# Side-chain changes in a minibinder against a Pannonibacter PepSY-like protein

## The starting design

The starting design was a helical minibinder of 69 residues, modelled against a beta-lactamase-inhibitor-like PepSY-like domain-containing protein from Pannonibacter. All structures and effects on binding described here were computed, not measured.

Target sequence, possibly a single domain of the protein: MPFRAAILSAAAALPLLWTPATAQVSDSQLIGMMGLTDVSAKDKQMQHGRQLQGRLADGTRIEAEFRSNGELEEIESKDGSFPISLIGPLLPDAVKANPSFPHGATLRKLEFDGKIELEGRTADGRRFEAKFSQDGSLLDFDTD

Starting binder sequence: SEEEYAKAAAEAPMPLIMHFGDVRAKLKPEPREQIKAMKKEWKEAGGEDHMEFVVKAVAFAREELAKQQ

The two are predicted to dock like this:
């Protein structure tokens, strides 16, 4: 009496779905990530999103802009810079794995506008602007 | 040569990016403007991988720098 056991194929390969980096970051997550103090927030007019302001531990003023749909649009220093490592959790793994990723940089601006834009200084002090796609490709890297 | 720069780009892109910047900084304004035009044309032609542009641009920049000397 042969009984064919139904063998469940356990080799469900989960497809690696590269979605755009989730830009839904709460105020508390961003405050904790960057160590912000003296935090204030204001809602902009309808359809313009909102702004979060705060200071790094060293007193540097930080502004974060959010789109009306709640997605983070931009982080900018107003009077200094912030280490790129602080915003590492906001970046896709593929971008951080790119051999051209500016590890050790200090940033004046991080922007999300369909691509990931970084502006600041490299670890060796050169001014730079870099643009990455969400899938980790280097689109632009300009130095002075 | 462009072939040598393509190999360098595959092995160590950051040194090549920095080298391109160093050479470009020594150029007169006209070759610098030509490099900007090259980038615009490359992007309009569907260019997406920046290192592909750098390989072409550094070759051009070094030829132009040699003319200045």

The binder sat against the target's L139–D142 strand and nearby loops. On its second helix, P13 touched target P99, while M14, I17 and M18 gathered around target F141. Binder D22 formed a salt bridge with target R126, and binder R24 with target D142. From the third helix, K39 and K43 both paired with target D140. On the fourth, H50 lay along target L138–F141, and M51 rested against L138.

Each candidate was made from the best design up to that point, called the template, and compared with it. All changes were in the binder, and residues numbered 99 or higher belong to the target.

## K39E

The charge reversal K39E was expected to hurt binding. Lysine had formed a salt bridge with target D140, whereas glutamate placed a negative charge beside that aspartate. Exchanging attraction for repulsion probably outweighed a new contact between binder P13 and target S100, and the template stood.

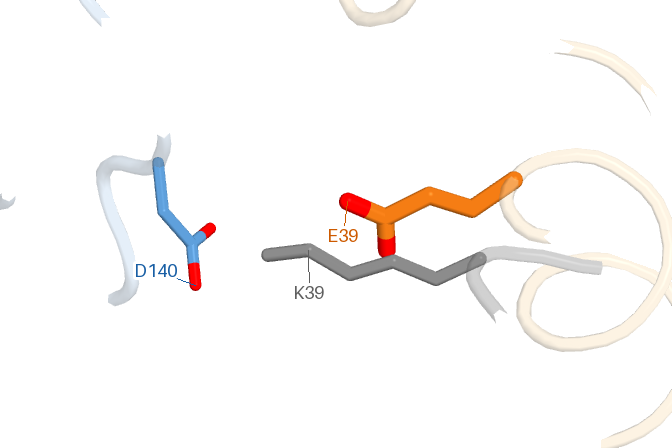
K39E beside target D140, with the old side chain in gray, the new one in orange and the target in blue. Throughout, dashed lines are the polar contacts of just the one model drawn; a bond that most other predictions lack is treated as absent in the text.

## G21I

G21I was expected to help, and this candidate became the template. Glycine had only grazed target T143, but isoleucine lay against both D142 and T143. Binder M18 and R24 each gave up a hydrogen bond, and M51 left target L138. Filling the space beside the end of the strand apparently mattered more than those losses.

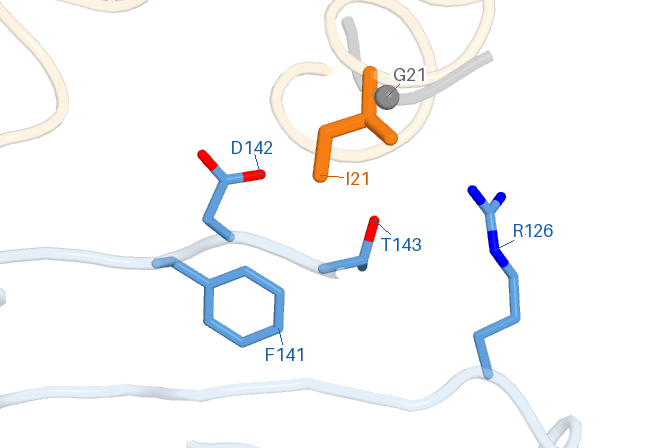
G21I among target R126, F141, D142 and T143.

## M18E and E48R

Together, M18E and E48R were expected to hurt considerably and were dropped. Methionine had rested against target R126 and F141, while glutamate lost that packing and approached the like-charged D124. In a binder loop, R48 gained a salt bridge to target D135, and binder K39 added a hydrogen bond to the L139 backbone. Repulsion at position 18 was a plausible cause, but neither change was isolated here.

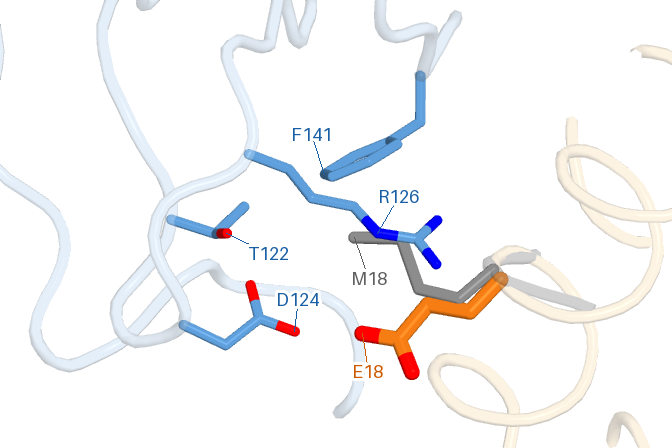
M18E with target T122, D124, R126 and F141.

## I21V

Shortening the side chain with I21V was expected to hurt, so isoleucine stayed. Valine touched target T143 and D144 but no longer met D142. Binder R24 recovered its hydrogen bond to the T143 backbone, yet isoleucine's extra carbon seemed to provide the more useful fit.

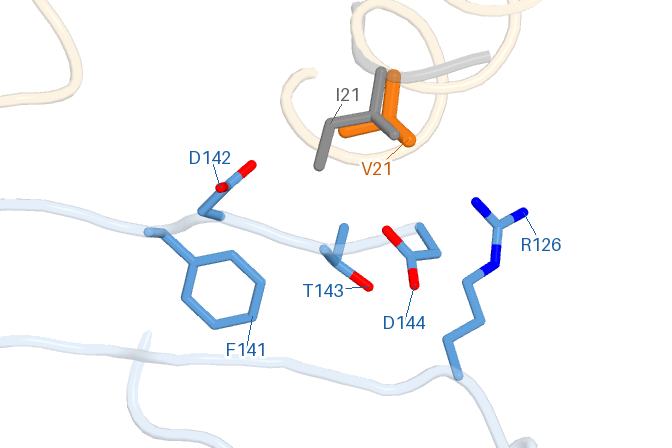
I21V near target R126 and F141–D144.

## I17L and E48A

The candidate carrying I17L and E48A was expected to hurt binding and was set aside. Leucine met target F141 as isoleucine had, and position 48 remained at the fringe of L138 and L139. Binder M51 regained target L138, while I21 lost D142. These small differences did not clearly explain the result or assign it to either change.

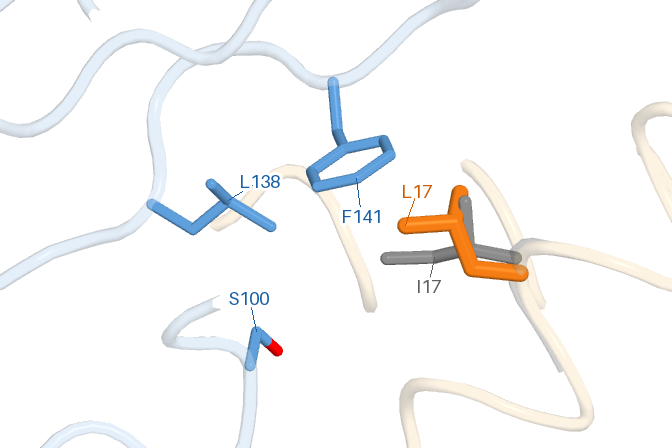
I17L with target S100, L138 and F141.

## I21V and D22E

Combining I21V with D22E was expected to hurt badly, and neither was kept. Of isoleucine's partners, valine retained only target T143. The longer E22 lost the salt bridge to target R126 despite having the same charge, although binder R24 regained its bond to the T143 backbone. Because I21V alone had cost less, D22E probably added to the damage, suggesting that this ion pair depended on side-chain length.

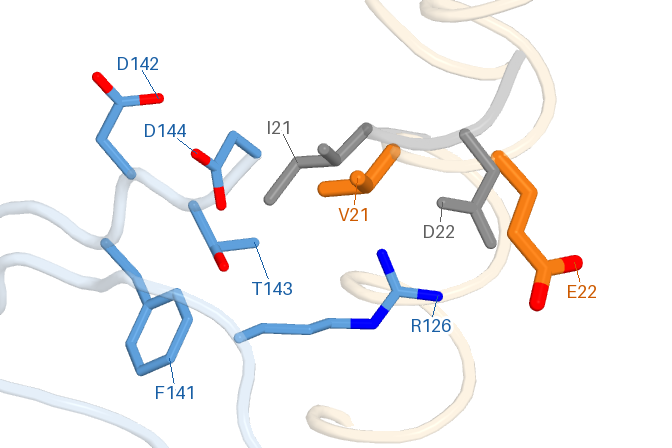
I21V and D22E beside target R126 and F141–D144.

## M18F

With M18F, the change was expected to help, giving a new template. Phenylalanine kept methionine's contacts with target R126 and F141 and also reached T122. Binder M14 moved from target S100 to P102, and M51 returned to L138. A flat, rigid ring plausibly fitted better between the target's aromatic ring and the long arginine side chain.

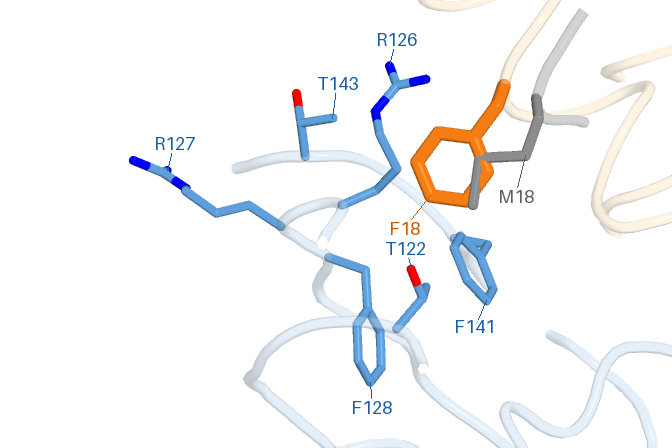
M18F among target T122, R126, F128 and F141.

## F18K

F18K was expected to hurt severely and was discarded. Lysine formed a salt bridge with target D124 but gave up the ring's packing against T122, R126 and F141. Binder P13, M14 and M51 also lost their respective contacts with S100, P102 and L138, with M14 returning to S100. An ion pair seemed a poor substitute for nonpolar contact here.

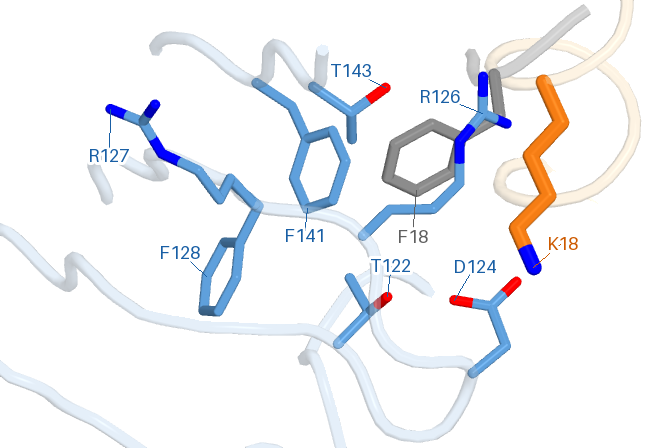
F18K with target T122, D124, R126 and F141.

## D22P and E48R

The pair D22P and E48R was expected to hurt greatly, leaving the template in place. The complex could not be modelled reliably, so no new contacts could be read. Proline removed the carboxylate that had paired with target R126 and may have distorted the second helix, while E48 had made only marginal contact. The two effects were not separated.

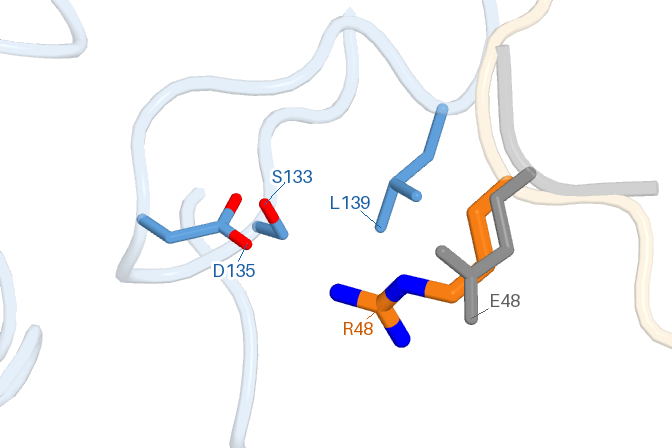
E48R near target S133, D135 and L139.

## F18A

Trimming the ring away with F18A was expected to hurt a great deal, and phenylalanine remained. No dependable binding arrangement emerged. A methyl group presumably could not span target T122, R126 and F141, which suggested that F18 was an anchor for the interface.

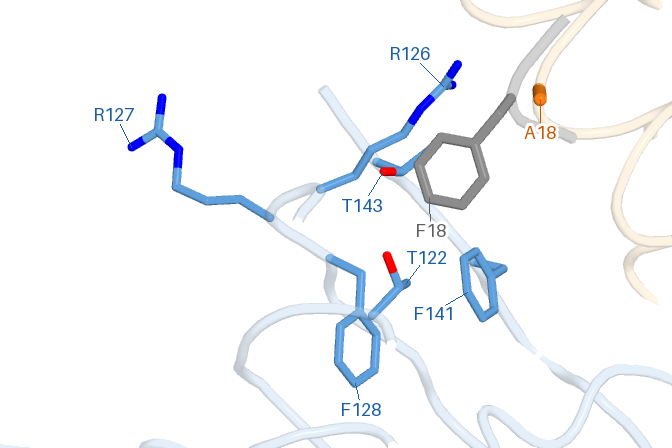
F18A with target T122, R126, F128 and F141.

## F18D

F18D was expected to hurt markedly and was not adopted. Aspartate made a salt bridge with target R126 in place of the ring's packing. The surrounding binder contacts shifted just as they had with lysine, including the loss of M51 against target L138. Both charges had now found a partner, and neither appeared to compensate for the missing ring.

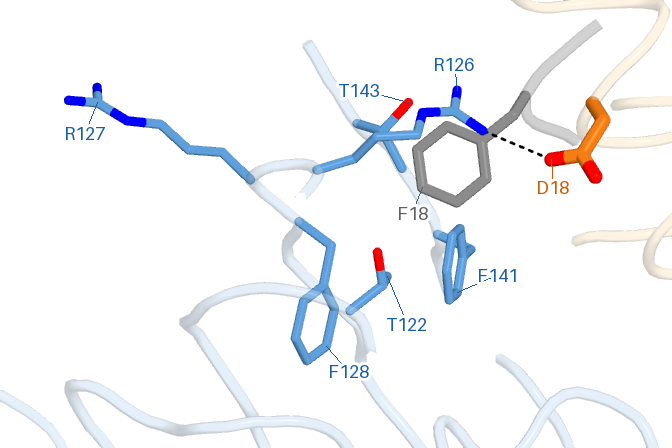
F18D among target T122, R126, F128 and F141.

## E48D

E48D was expected to make little difference, so the template kept glutamate. The old residue had skimmed target L138 and L139, and aspartate came only loosely near those residues and S137. With so little side-chain contact, length probably mattered little at this loop position.

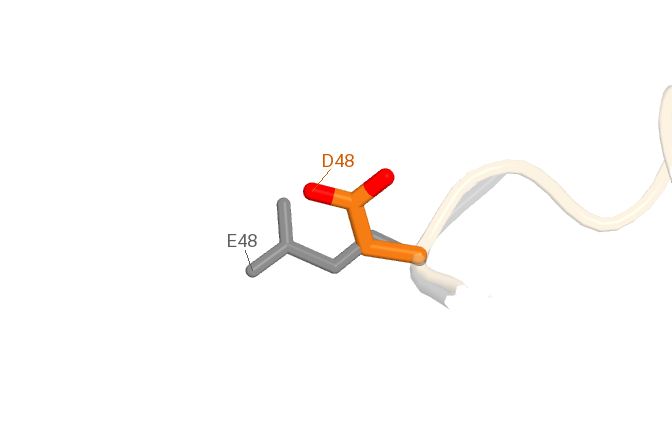
E48D, with no target residue close enough to be drawn.

## D22F and R24S

Making D22F and R24S together was expected to hurt heavily, and both were dropped. The changes removed the charges that had paired with target R126 and D142, respectively, and the candidate gave no trustworthy model of the complex. This was consistent with the salt bridges helping to position the second helix, though their separate shares were unknown.

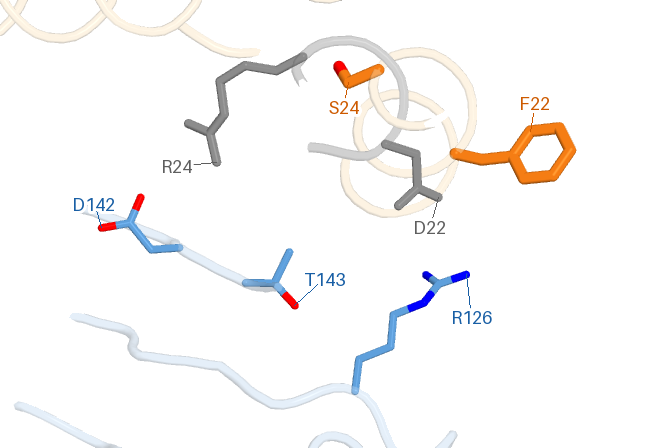
D22F and R24S near target R126, D142 and T143.

## E48F

For E48F, the expected effect on binding was about neutral, and the change was not carried forward. Phenylalanine settled against target S137 and L139, where glutamate had made little contact. The added packing brought no evident benefit, perhaps because it lay at the rim of the interface.

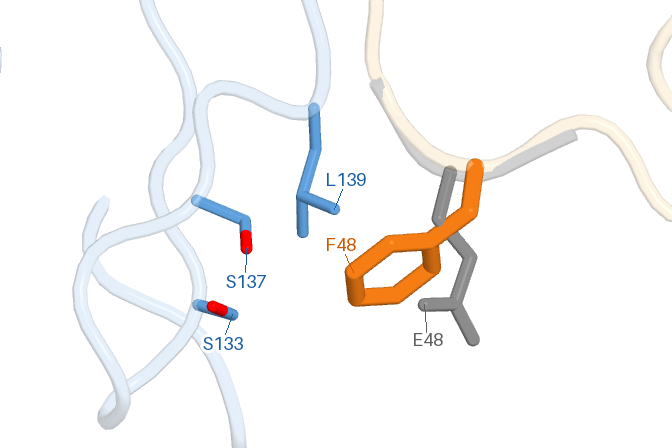
E48F beside target S133, S137 and L139.

## M14I and H50F

M14I with H50F was expected to help, and both entered the template. Isoleucine kept methionine's contacts with target P102 and F141 and added S100. F50 preserved histidine's packing along L138–F141 and its main-chain hydrogen bond with L138, but could not bond to the F141 backbone. Better nonpolar fit at either site might explain the gain, as neither change was tested alone.

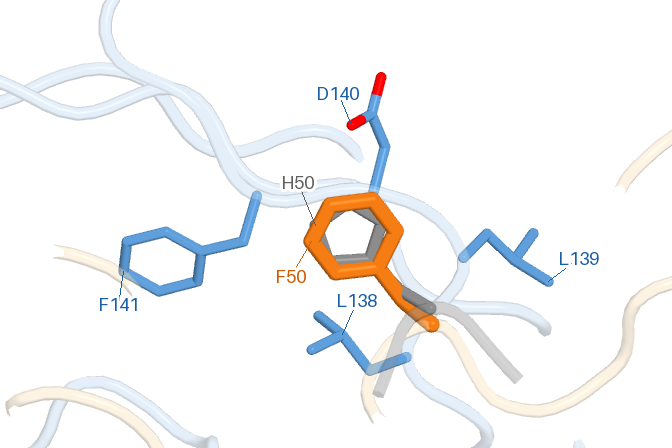
H50F along target L138, L139, D140 and F141.

## F50M

F50M was expected to hurt substantially, so the ring was retained. Methionine kept the main-chain bond with target L138 but lost contact with L139, and the binder shifted. Binder P13 left P99 and S100, and I14 left S100. Binder I17 and F18 moved onto S100, with I17 also meeting L138. A flat ring along the strand may have been needed to hold the binder's orientation.

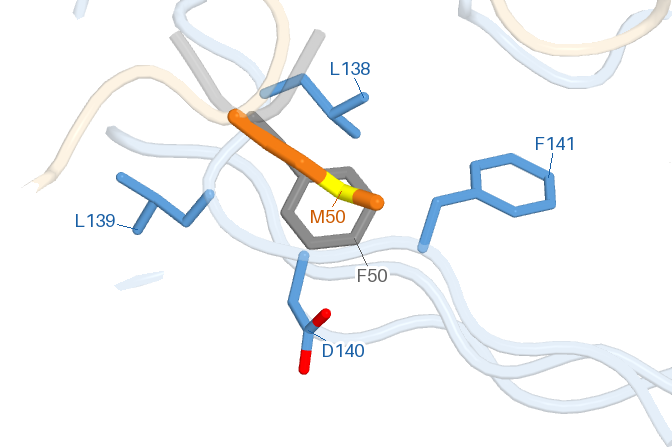
F50M against target L138–F141.

## F50Y

Adding a hydroxyl with F50Y was expected neither to help nor to hurt appreciably, and the template stood. Tyrosine reproduced phenylalanine's contacts along target L138–F141 and added a hydrogen bond to the F141 backbone. That bond may only have repaid the cost of removing the hydroxyl from water.

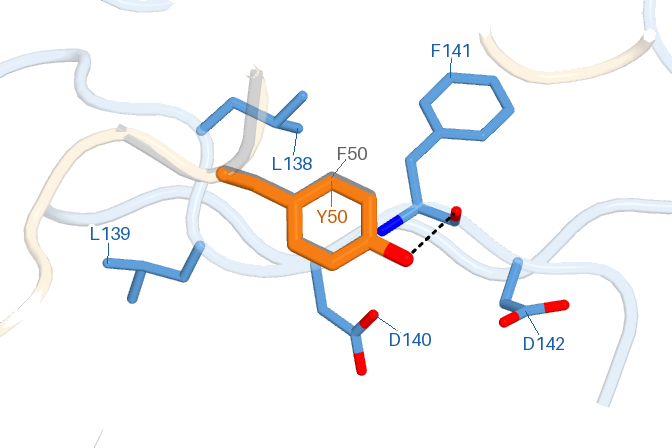
F50Y alongside target L138–D142.

## F18W

The enlargement F18W was expected to hurt sharply and was rejected. Tryptophan still met target T122 and F141 but exchanged R126 for P102. Binder I14 lost P102, P13 lost S100 and M51 lost L138, although K43 regained its salt bridge with D140. The indole was probably too large to sit as phenylalanine had without displacing its neighbours.

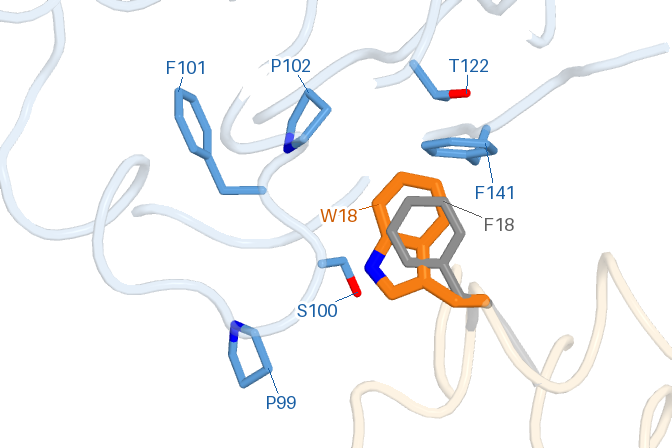
F18W with target P99–P102, T122 and F141, with the old binder laid onto the new pose.

## F18E

F18E was expected to hurt, and phenylalanine was kept. Glutamate still lay against target R126 but lost T122 and F141 and brought its charge near D124. Binder I21 and R24 both lost their interactions with target D142. Lost packing and repulsion were likely causes, though the contacts did not establish why the penalty was milder than for aspartate.

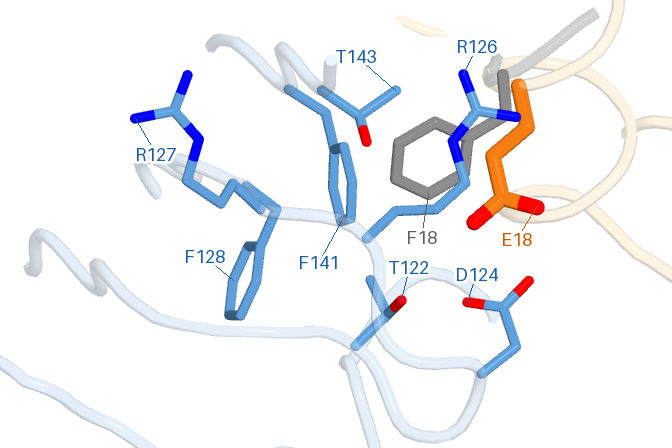
F18E among target T122, D124, R126 and F141.

## The final design

The best design overall carried M14I, M18F, G21I and H50F. It was predicted to bind far better than the starting design, and its interface was modelled with confidence.

Final binder sequence: SEEEYAKAAAEAPIPLIFHFIDVRAKLKPEPREQIKAMKKEWKEAGGEDFMEFVVKAVAFAREELAKQQ

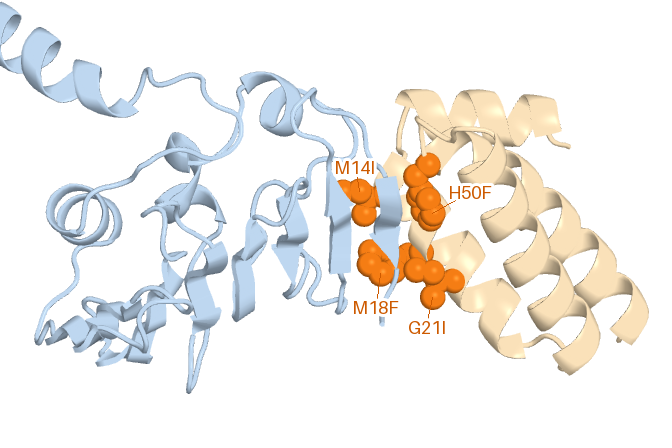
The final complex, with the target in pale blue, the binder in pale orange and the side chains that differ from the start as orange spheres.

## What the target wants from a binder

The predictions favored a close-fitting nonpolar cluster around target F141, formed by binder positions 14, 17, 18 and 50. Position 18 was especially selective. Phenylalanine, spanning target T122, R126 and F141, outperformed methionine, while alanine, tryptophan and charged residues were all expected to hurt, even when a new salt bridge formed. At position 50, the models favored phenylalanine or tyrosine over methionine, with the ring along the target strand and the main chain bonded to L138. Isoleucine was preferred to glycine or valine at position 21, against target D142 and T143. The isoleucines at 14 and 17 suited the final interface, but the evidence for each came only from paired changes.

Around this cluster, the predictions favored keeping complementary charges: binder D22 opposite target R126, R24 opposite D142 and K39 opposite D140. Only K39 was tested alone, but every candidate that disturbed these residues was expected to hurt. Acidic side chains near target D140 or D124 were disfavored. Binder position 48, whose backbone bonded to target S137 in the final model, accepted aspartate or phenylalanine with little effect. Overall, the predicted gains came with nonpolar side chains of suitable size and shape, and extra hydrogen bonds or ion pairs did not make up for losing that fit.